Antibody Fv design against a putative SPP1-family phage head-tail adaptor

Target, the adaptor from Aurantimonadaceae: MPNAGSLKERIAFDAPVMSRDEYGGTVIGWEERTSCRAGLQYRNGGEQVMADRLSGTQTAVITVRRSSATAIITPQWRARDVRSGTIYNIREVRLPPDDPSVVEIMAQSGVAV

Starting Fv: VH: EVQLVESGGGLVQPGKSLKLSCEASGFDFDDYGMHWVRQAPGRGLESVAYINDDGSTIKYADAVKGRFTVSRDNAKNLLFLQMNILKSEDTAMYYCARDQNGLDYWGQGTMVTVSS VL: DIQMTQSPSSLPASLGDRVTINCQASQDINIYLNWYQQKPGKAPKLLIYYADKLADGVPSRFSGSGSGRDSSFTISSLESEDIGSYYCQQVENMPFTFGPGTKLEIK

Co-folded model of the target and the binder:
């Protein structure tokens, strides 16, 4: 069970909102569904750290308290650090079996489209 | 021990206002989203409002939008529901509930009766 | 808003019976559905979250299943303390809406 000291960041989670232009083309916007306190843990390791620096990306594990608002997060959503404005692409959402109080979100920033 | 205690209910005339409170104890209140849920006598459950952990995200049911305001004071472990322009259909038991893998803890409720 | 229905609305049953309550949503809600028990004069109690996960302290005779628009809730062997009303609730999109309830009675 995470405590307030371990969740030091504030992360917003945006769901995609899709619409069509007059020719049927898809326009994607974002709707903030919630924000909450989160733990941010960056990937550490020799080879992976070097690859991240060369690509200009940053891989993080985002940990939030499990709730009705966070349990529905999917990889189609994005995470946004409220303080810095950093946008993370969500790669995987995990519900750890050994800690049912949290959602773990594997995310990557700086990824080119 | 997680406890939620609602207060502030009573008998009120249509068009008047009432403010409900919910006092939380036994957990870190500022880590949780909270809900207000109501139940008219002999009827089912109806969501009223949601507020996230710091109050930055708030949602209302259509029936109360524009009339009710949910808020929280995390320093005092208090959740509030300001009910304005009360109508007879607002007559219900009002519960506060904590959001953790569903609404896992509920108060015992406070009764609001709107009658002329 | 996502509308929820439940069947049956009233369910008389005998002790020891296997009891099943169904819940339907007006649109796809994936697994984001919870079940609550409300005993007369008491606040609701969470039994099942996210379709099939048992809440802490809830007896194993309670179970849930389903995804998409259709979900069900089962009591494997009815006990006298299970009398009350049972509500489903979708938690896919706000406002989170409840089903109309099923009243479970001993006949």
């Amino acid at each position: 069970m995470p405590n307030a000291g371990s969740l030091k960041e504030r992360i917003a989670f945006d769901a995609p909102v899709m619409s069509r232009d007059e020719y049927g083309g898809t326009v994607i916007g974002w709707e903030e569904r919630t924000s909450c306190r989160a733990g941010l843990q960056y990937r550490n390791g020799g080879e992976q750290v070097m690859a991240d620096r060369l690509s200009g990306t940053q891989t993080a594990v985002i940990t939030v308290r499990r709730s009705s608002a966070t349990a529905i997060i999917t990889p189609q959503w994005r995470a946004r650090d409220v303080r810095s404005g950093t946008i993370y692409n969500i790669r995987e959402v995990r519900l750890p079996p050994d800690d049912p109080s949290v959602v773990e979100i594997m995310a990557q920033s700086g990824v080119a489209v | 021990e997680v406890q939620l205690v609602e207060s502030g209910g009573g008998l009120v005339q249509p068009g008047k206002s009432l403010k409900l409170s919910c006092e939380a104890s036994g957990f870190d209140f500022d880590d949780y989203g909270m809900h207000w849920v109501r139940q008219a006598p002999g009827r089912g459950l109806e969501s009223v409002a949601y507020i996230n952990d710091d109050g930055s995200t708030i949602k209302y049911a259509d029936a109360v939008k524009g009339r009710f305001t949910v808020s929280r004071d995390n320093a005092k472990n208090l959740l509030f529901l300001q009910m304005n322009i009360l109508k007879s259909e607002d007559t219900a038991m009002y519960y506060c509930a904590r959001d953790q893998n569903g609404l896992d803890y509920w108060g015992q409720g406070t009764m609001v009766t709107v009658s002329s | 808003d996502i509308q929820m229905t439940q069947s049956p609305s009233s369910l008389p049953a005998s002790l020891g019976d296997r009891v099943t309550i169904n819940c339907q949503a007006s649109q796809d809600i994936n697994i984001y559905l919870n079940w609550y028990q409300q005993k007369p004069g008491k606040a609701p109690k969470l039994l099942i979250y996210y379709a099939d996960k048992l809440a802490d302290g809830v007896p194993s005779r309670f179970s849930g299943s389903g995804s998409g628009r259709d979900s069900s809730f089962t009591i494997s062997s009815l006990e006298s303390e299970d009398i009350g009303s049972y509500y489903c609730q979708q938690v896919e999109n706000m406002p989170f809406t409840f089903g109309p309830g099923t009243k479970l009675e001993i006949k």

The site combines strand residues of the target (Arg10, Glu32 to Arg37, and Arg65) with the loop from Arg66 to Ile72, plus Ala4, Pro100 and Ser101. It offers several arginines, a set of small polar side chains and some nonpolar surface. Binder positions carry the prefix VH or VL, and numbered residues without one belong to the target. Numbering is sequential along each chain and follows no antibody scheme.

All structures and outcomes here are model predictions, and none has been measured. Each mutant is made from the template, meaning the best design so far, and is compared with it.

VH Asp99→Asn is predicted to be unfavorable for binding. In the template, this CDR-H3 aspartate rests against Ser68 and hydrogen-bonds to both its backbone and its side chain. The mutant has no reliable modelled pose, so its contacts are unknown. Asparagine is almost the same size, which suggests that the charged carboxylate matters as a hydrogen-bond acceptor. The aspartate stays.

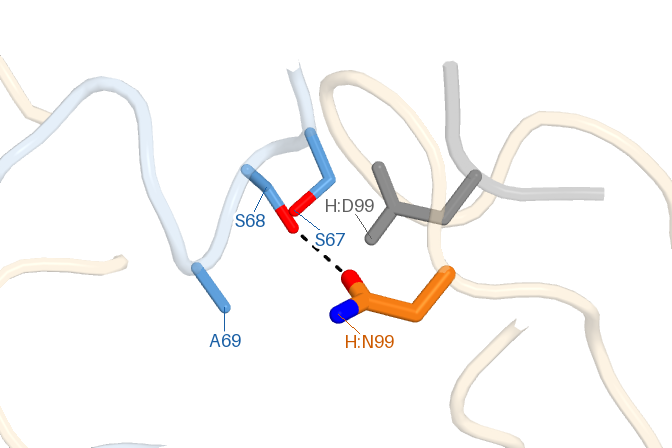
VH Asp99→Asn beside Ser67, Ser68 and Ala69, with the old side chain gray, the new one orange and target residues blue. Dashes in these pictures mark polar contacts in a single prediction; the text follows the consensus of the predictions, so the two can differ.

For VH Tyr50→Phe, predicted affinity goes down. The CDR-H2 tyrosine only grazes Thr34 and Ala69, and the mutant cannot be placed on the target with confidence. Such light contacts do not explain why removing the hydroxyl costs anything. The edit is dropped.

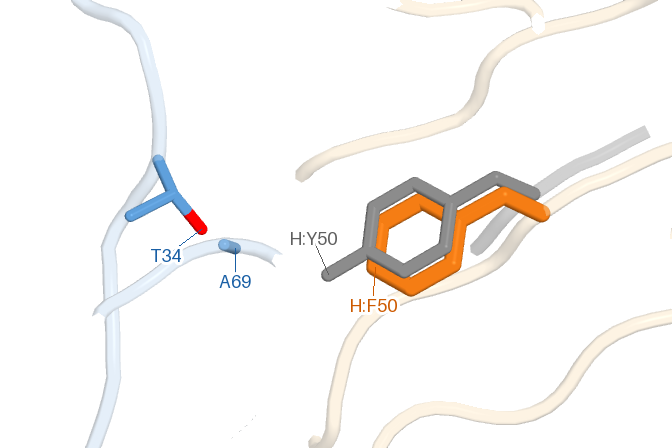
VH Tyr50→Phe with target Thr34 and Ala69.

In the VL Glu92→Ile mutant, predicted recognition of the target is better. The CDR-L3 glutamate hydrogen-bonds to Arg33 through its own backbone, without forming a salt bridge. Isoleucine makes only glancing contact with Arg33 and Ile72. A nonpolar side chain may suit the neighborhood of Ile72, though the contacts are thin evidence for this. The mutant becomes the template.

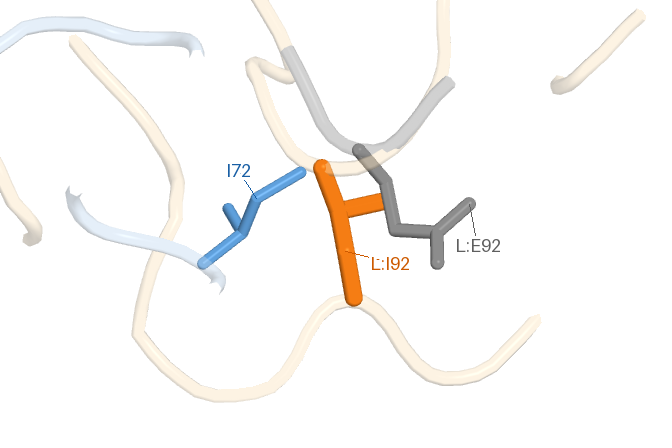
VL Glu92→Ile with target Ile72.

VH Asn101→Leu is predicted to be neutral for binding. This CDR-H3 position trades a hydrogen bond to the Pro100 backbone for packing against Arg66. Elsewhere, the backbone of VH Asp31 loses its bond to Arg65, and VL Tyr32 loses its packing with Ala71. The new contact may roughly offset these losses. The template is unchanged.

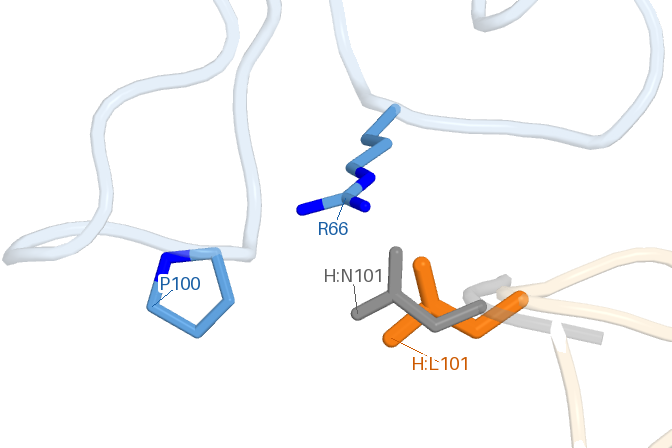
VH Asn101→Leu with target Arg66 and Pro100.

For VL Tyr50→Arg, predicted affinity is flat. The CDR-L2 tyrosine lies against Arg66 and Ala71 and bonds to the Ser67 backbone, whereas arginine just brushes Ala71 and Leu95. A backbone hydrogen bond from VH Gly102 to Ser68 appears, and the one from VH Asp31 to Arg65 disappears. The tyrosine's contacts seem replaceable, but the edit is not kept.

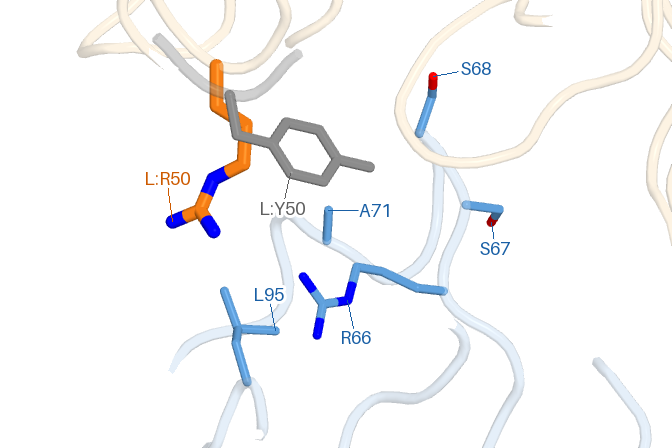
VL Tyr50→Arg with target Arg66, Ser67, Ser68, Ala71 and Leu95.

In the VH Asp53→Trp mutant, predicted recognition is far poorer. The CDR-H2 aspartate forms a salt bridge with Arg10, and no dependable pose emerges with tryptophan. Removing the charge and adding a large ring could both contribute, and this mutant cannot separate the two. The template keeps its aspartate.

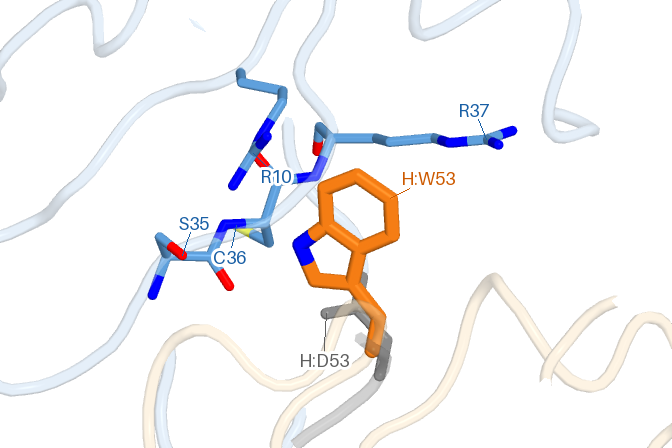
VH Asp53→Trp with target Arg10, Ser35, Cys36 and Arg37.

VH Asp99→Glu is computed to be unfavorable for binding. Glutamate keeps the charge but adds a methylene, and the mutant's pose is uncertain. Together with the asparagine result, this suggests that the hydrogen bonds to Ser68 need a carboxylate held at aspartate's shorter reach. The edit is discarded.

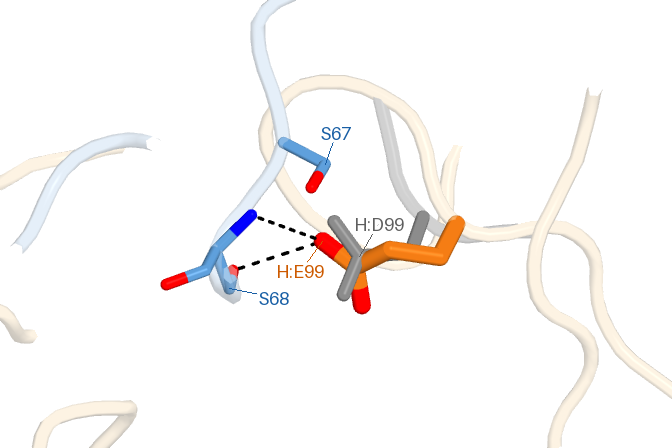
VH Asp99→Glu with target Ser67 and Ser68.

For VH Asp99→Leu, predicted affinity falls sharply, and the edit is dropped. The model again gives no trustworthy pose. A leucine side chain can make neither hydrogen bond to Ser68, which plausibly explains why it costs more than the two polar replacements.

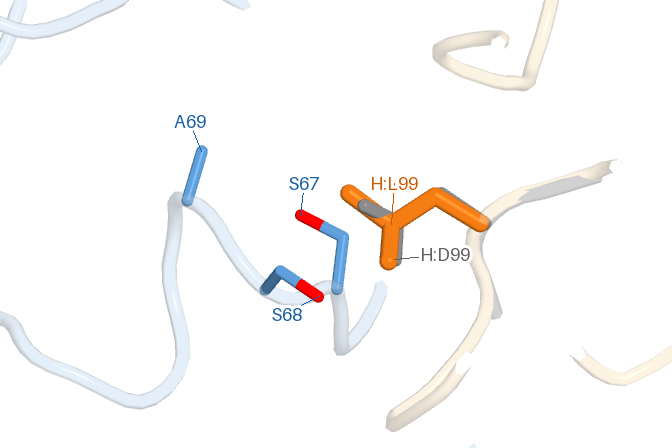
VH Asp99→Leu, laid onto the template's pose, with target Ser67, Ser68 and Ala69.

In the VH Ser56→His mutant, predicted recognition is intact. The CDR-H2 serine hydrogen-bonds to Ser35, which histidine hardly contacts. Meanwhile VH Asn52 gains a hydrogen bond to Ser35, and VH Lys59 gains a salt bridge with Glu31, so neighbors may make up the loss. With no clear gain, the template stands.

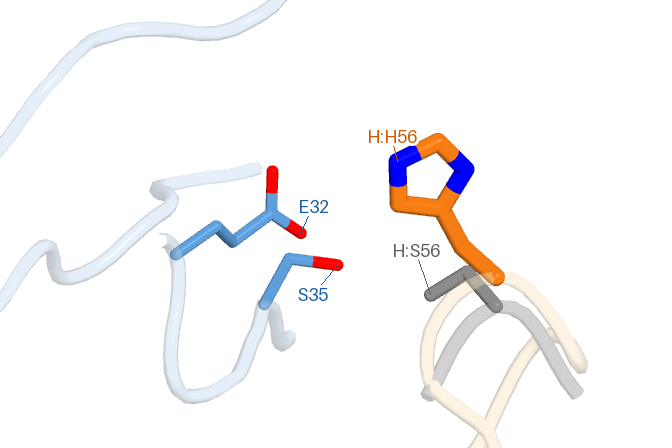
VH Ser56→His with target Glu32 and Ser35.

VL Asn30→Gly is expected to be neutral for binding. Neither residue at this CDR-L1 position keeps a lasting contact with the target, which fits the outcome. Elsewhere, VH Tyr32 picks up packing against Met1, and VL Tyr50 loses its bond to the Ser67 backbone. The edit is not carried forward.

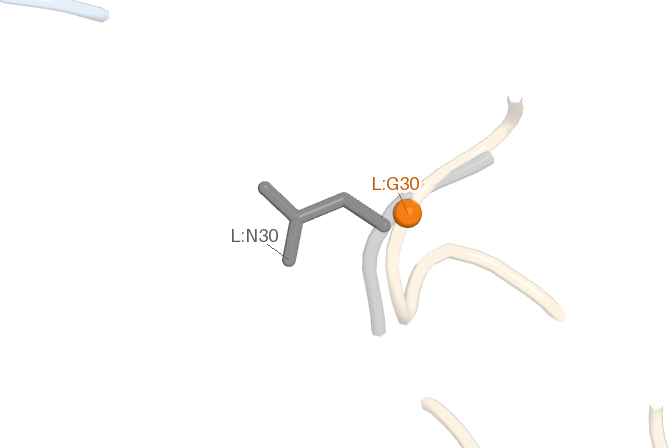
VL Asn30→Gly, with no target residue close enough to be drawn.

For VL Tyr32→Asn, predicted affinity drops. This CDR-L1 tyrosine covers Ala71 and Ile72 and hydrogen-bonds to the Ala71 backbone. The mutant's placement is unresolved, but a short amide probably cannot replace an aromatic ring on that nonpolar patch. The tyrosine is retained.

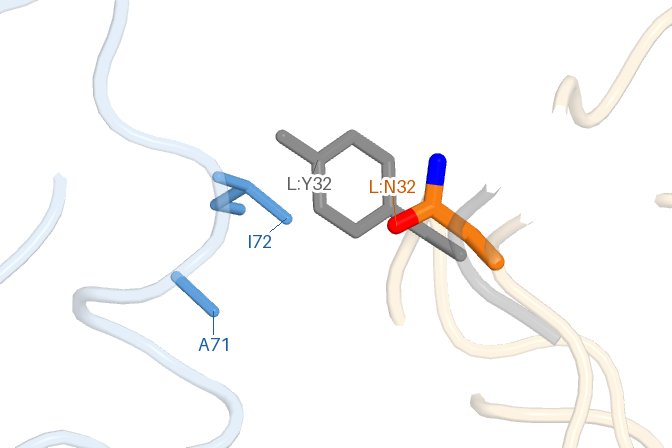
VL Tyr32→Asn with target Ala71 and Ile72.

In the VL Val91→Phe mutant, predicted recognition is far better. Valine in CDR-L3 scarcely reaches Ser68 and Ile72, while phenylalanine packs against both. The ring appears to fill space left open beside the target loop. The gain comes even though VL Tyr32 loses its hydrogen bond and packing with Ala71, and the VH Asp31 backbone loses its bond to Arg65. This mutant is the new template.

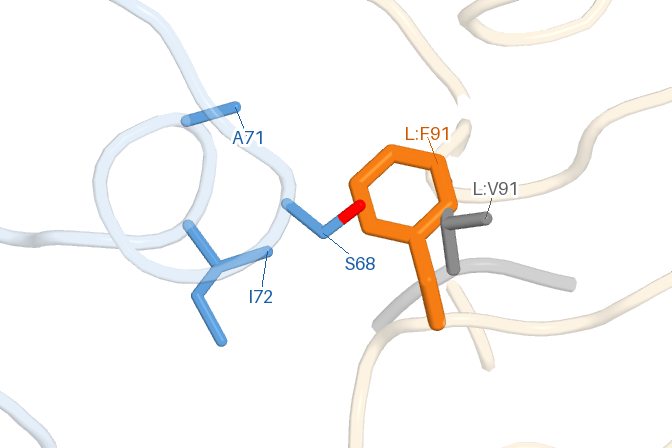
VL Val91→Phe with target Ser68, Ala71 and Ile72.

VH Gly33→Tyr is predicted to be favorable for binding. The CDR-H1 glycine makes no stable contact. Tyrosine nestles against Thr34, Cys36, Ser67 and Ala69 and hydrogen-bonds to Thr34 and the Ser35 backbone, while VH Asp99 gains packing with Ser67. A ring with a polar tip seems well suited to bridging the target's strand and loop, where the small side chains leave room. The edit joins the template.

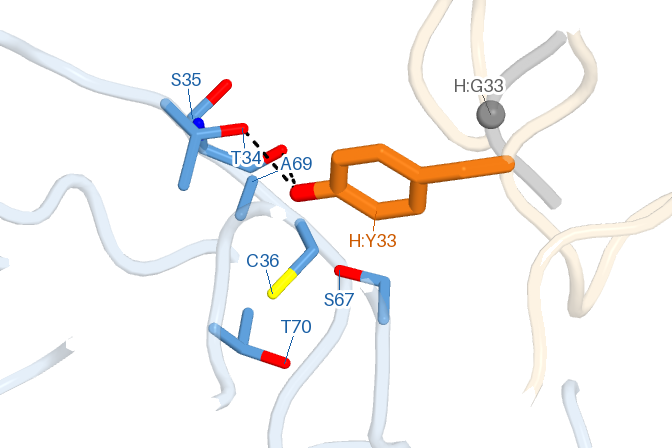
VH Gly33→Tyr with target Thr34, Ser35, Cys36, Ser67, Ala69 and Thr70.

For VH Asp54→Thr, predicted affinity is down. The CDR-H2 aspartate both leans on Arg10 and forms a salt bridge with it, whereas threonine keeps only a faint contact. The lost charge pair is the likely cause, even with VH Asp53 still next door. The edit is set aside.

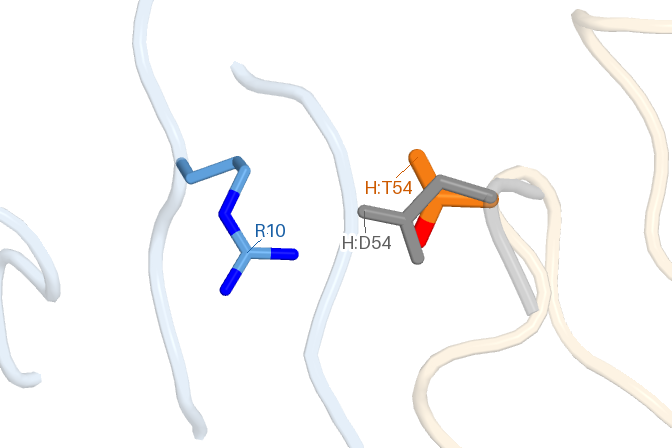
VH Asp54→Thr with target Arg10.

In the VL Phe91→Trp mutant, predicted recognition is much poorer. Tryptophan still packs against Ser68 and Ile72 and adds Ala71. VH Gln100 and VL Tyr32 also gain hydrogen bonds to the backbones of Arg66 and Ala71, respectively. These contacts do not account for the loss, although the larger ring may strain the fit. Phenylalanine stays.

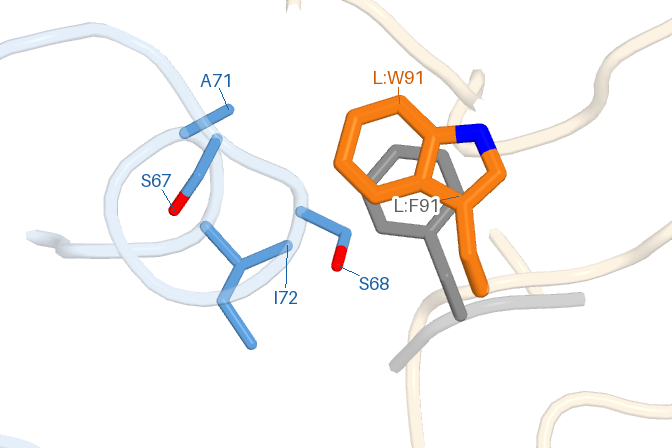
VL Phe91→Trp with target Ser67, Ser68, Ala71 and Ile72.

The best design overall is VH Gly33→Tyr/VL Val91→Phe/VL Glu92→Ile. It is predicted to bind far better than the starting Fv, and its interface is modelled with confidence.

Final Fv: VH: EVQLVESGGGLVQPGKSLKLSCEASGFDFDDYYMHWVRQAPGRGLESVAYINDDGSTIKYADAVKGRFTVSRDNAKNLLFLQMNILKSEDTAMYYCARDQNGLDYWGQGTMVTVSS VL: DIQMTQSPSSLPASLGDRVTINCQASQDINIYLNWYQQKPGKAPKLLIYYADKLADGVPSRFSGSGSGRDSSFTISSLESEDIGSYYCQQFINMPFTFGPGTKLEIK

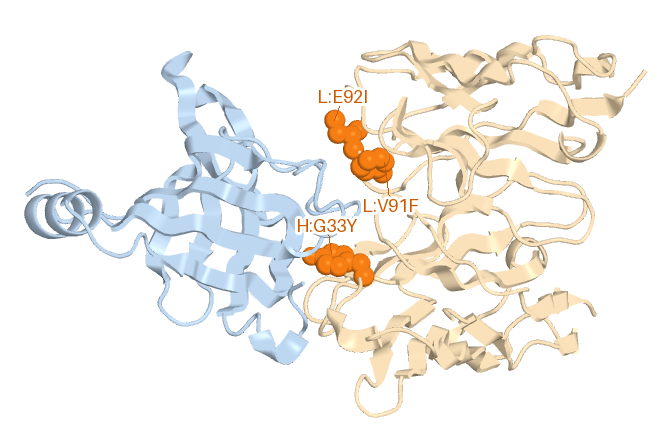
The whole final complex, with the target pale blue, the binder pale orange and the side chains that differ from the start as orange spheres.

Against this target, the predictions favor acidic side chains opposite the arginines that VH meets in the strands. VH Asp53 and VH Asp54 pair with Arg10, and the replacement tried at each lowers predicted binding. VH Asp31 pairs with Arg37 and Arg65, though no edit tests it. At Ser68, the preference is for the short carboxylate of VH Asp99 over an amide, a longer acid or a nonpolar side chain.

The predictions also favor aromatic rings of the right size around the target loop: VH Tyr33 between strand and loop, VL Phe91 against Ser68 and Ile72, and VL Tyr32 on Ile72. Isoleucine is preferred to glutamate at VL 92, and tyrosine to phenylalanine at VH 50, for less clear reasons. VH 56, VH 101, VL 30 and VL 50 each tolerate the one replacement tried, without gain. The changes to avoid are removing the tested aspartates, shrinking VL Tyr32 to asparagine, stripping the hydroxyl from VH Tyr50 and enlarging VL Phe91 to tryptophan, where extra contacts come with much weaker predicted binding.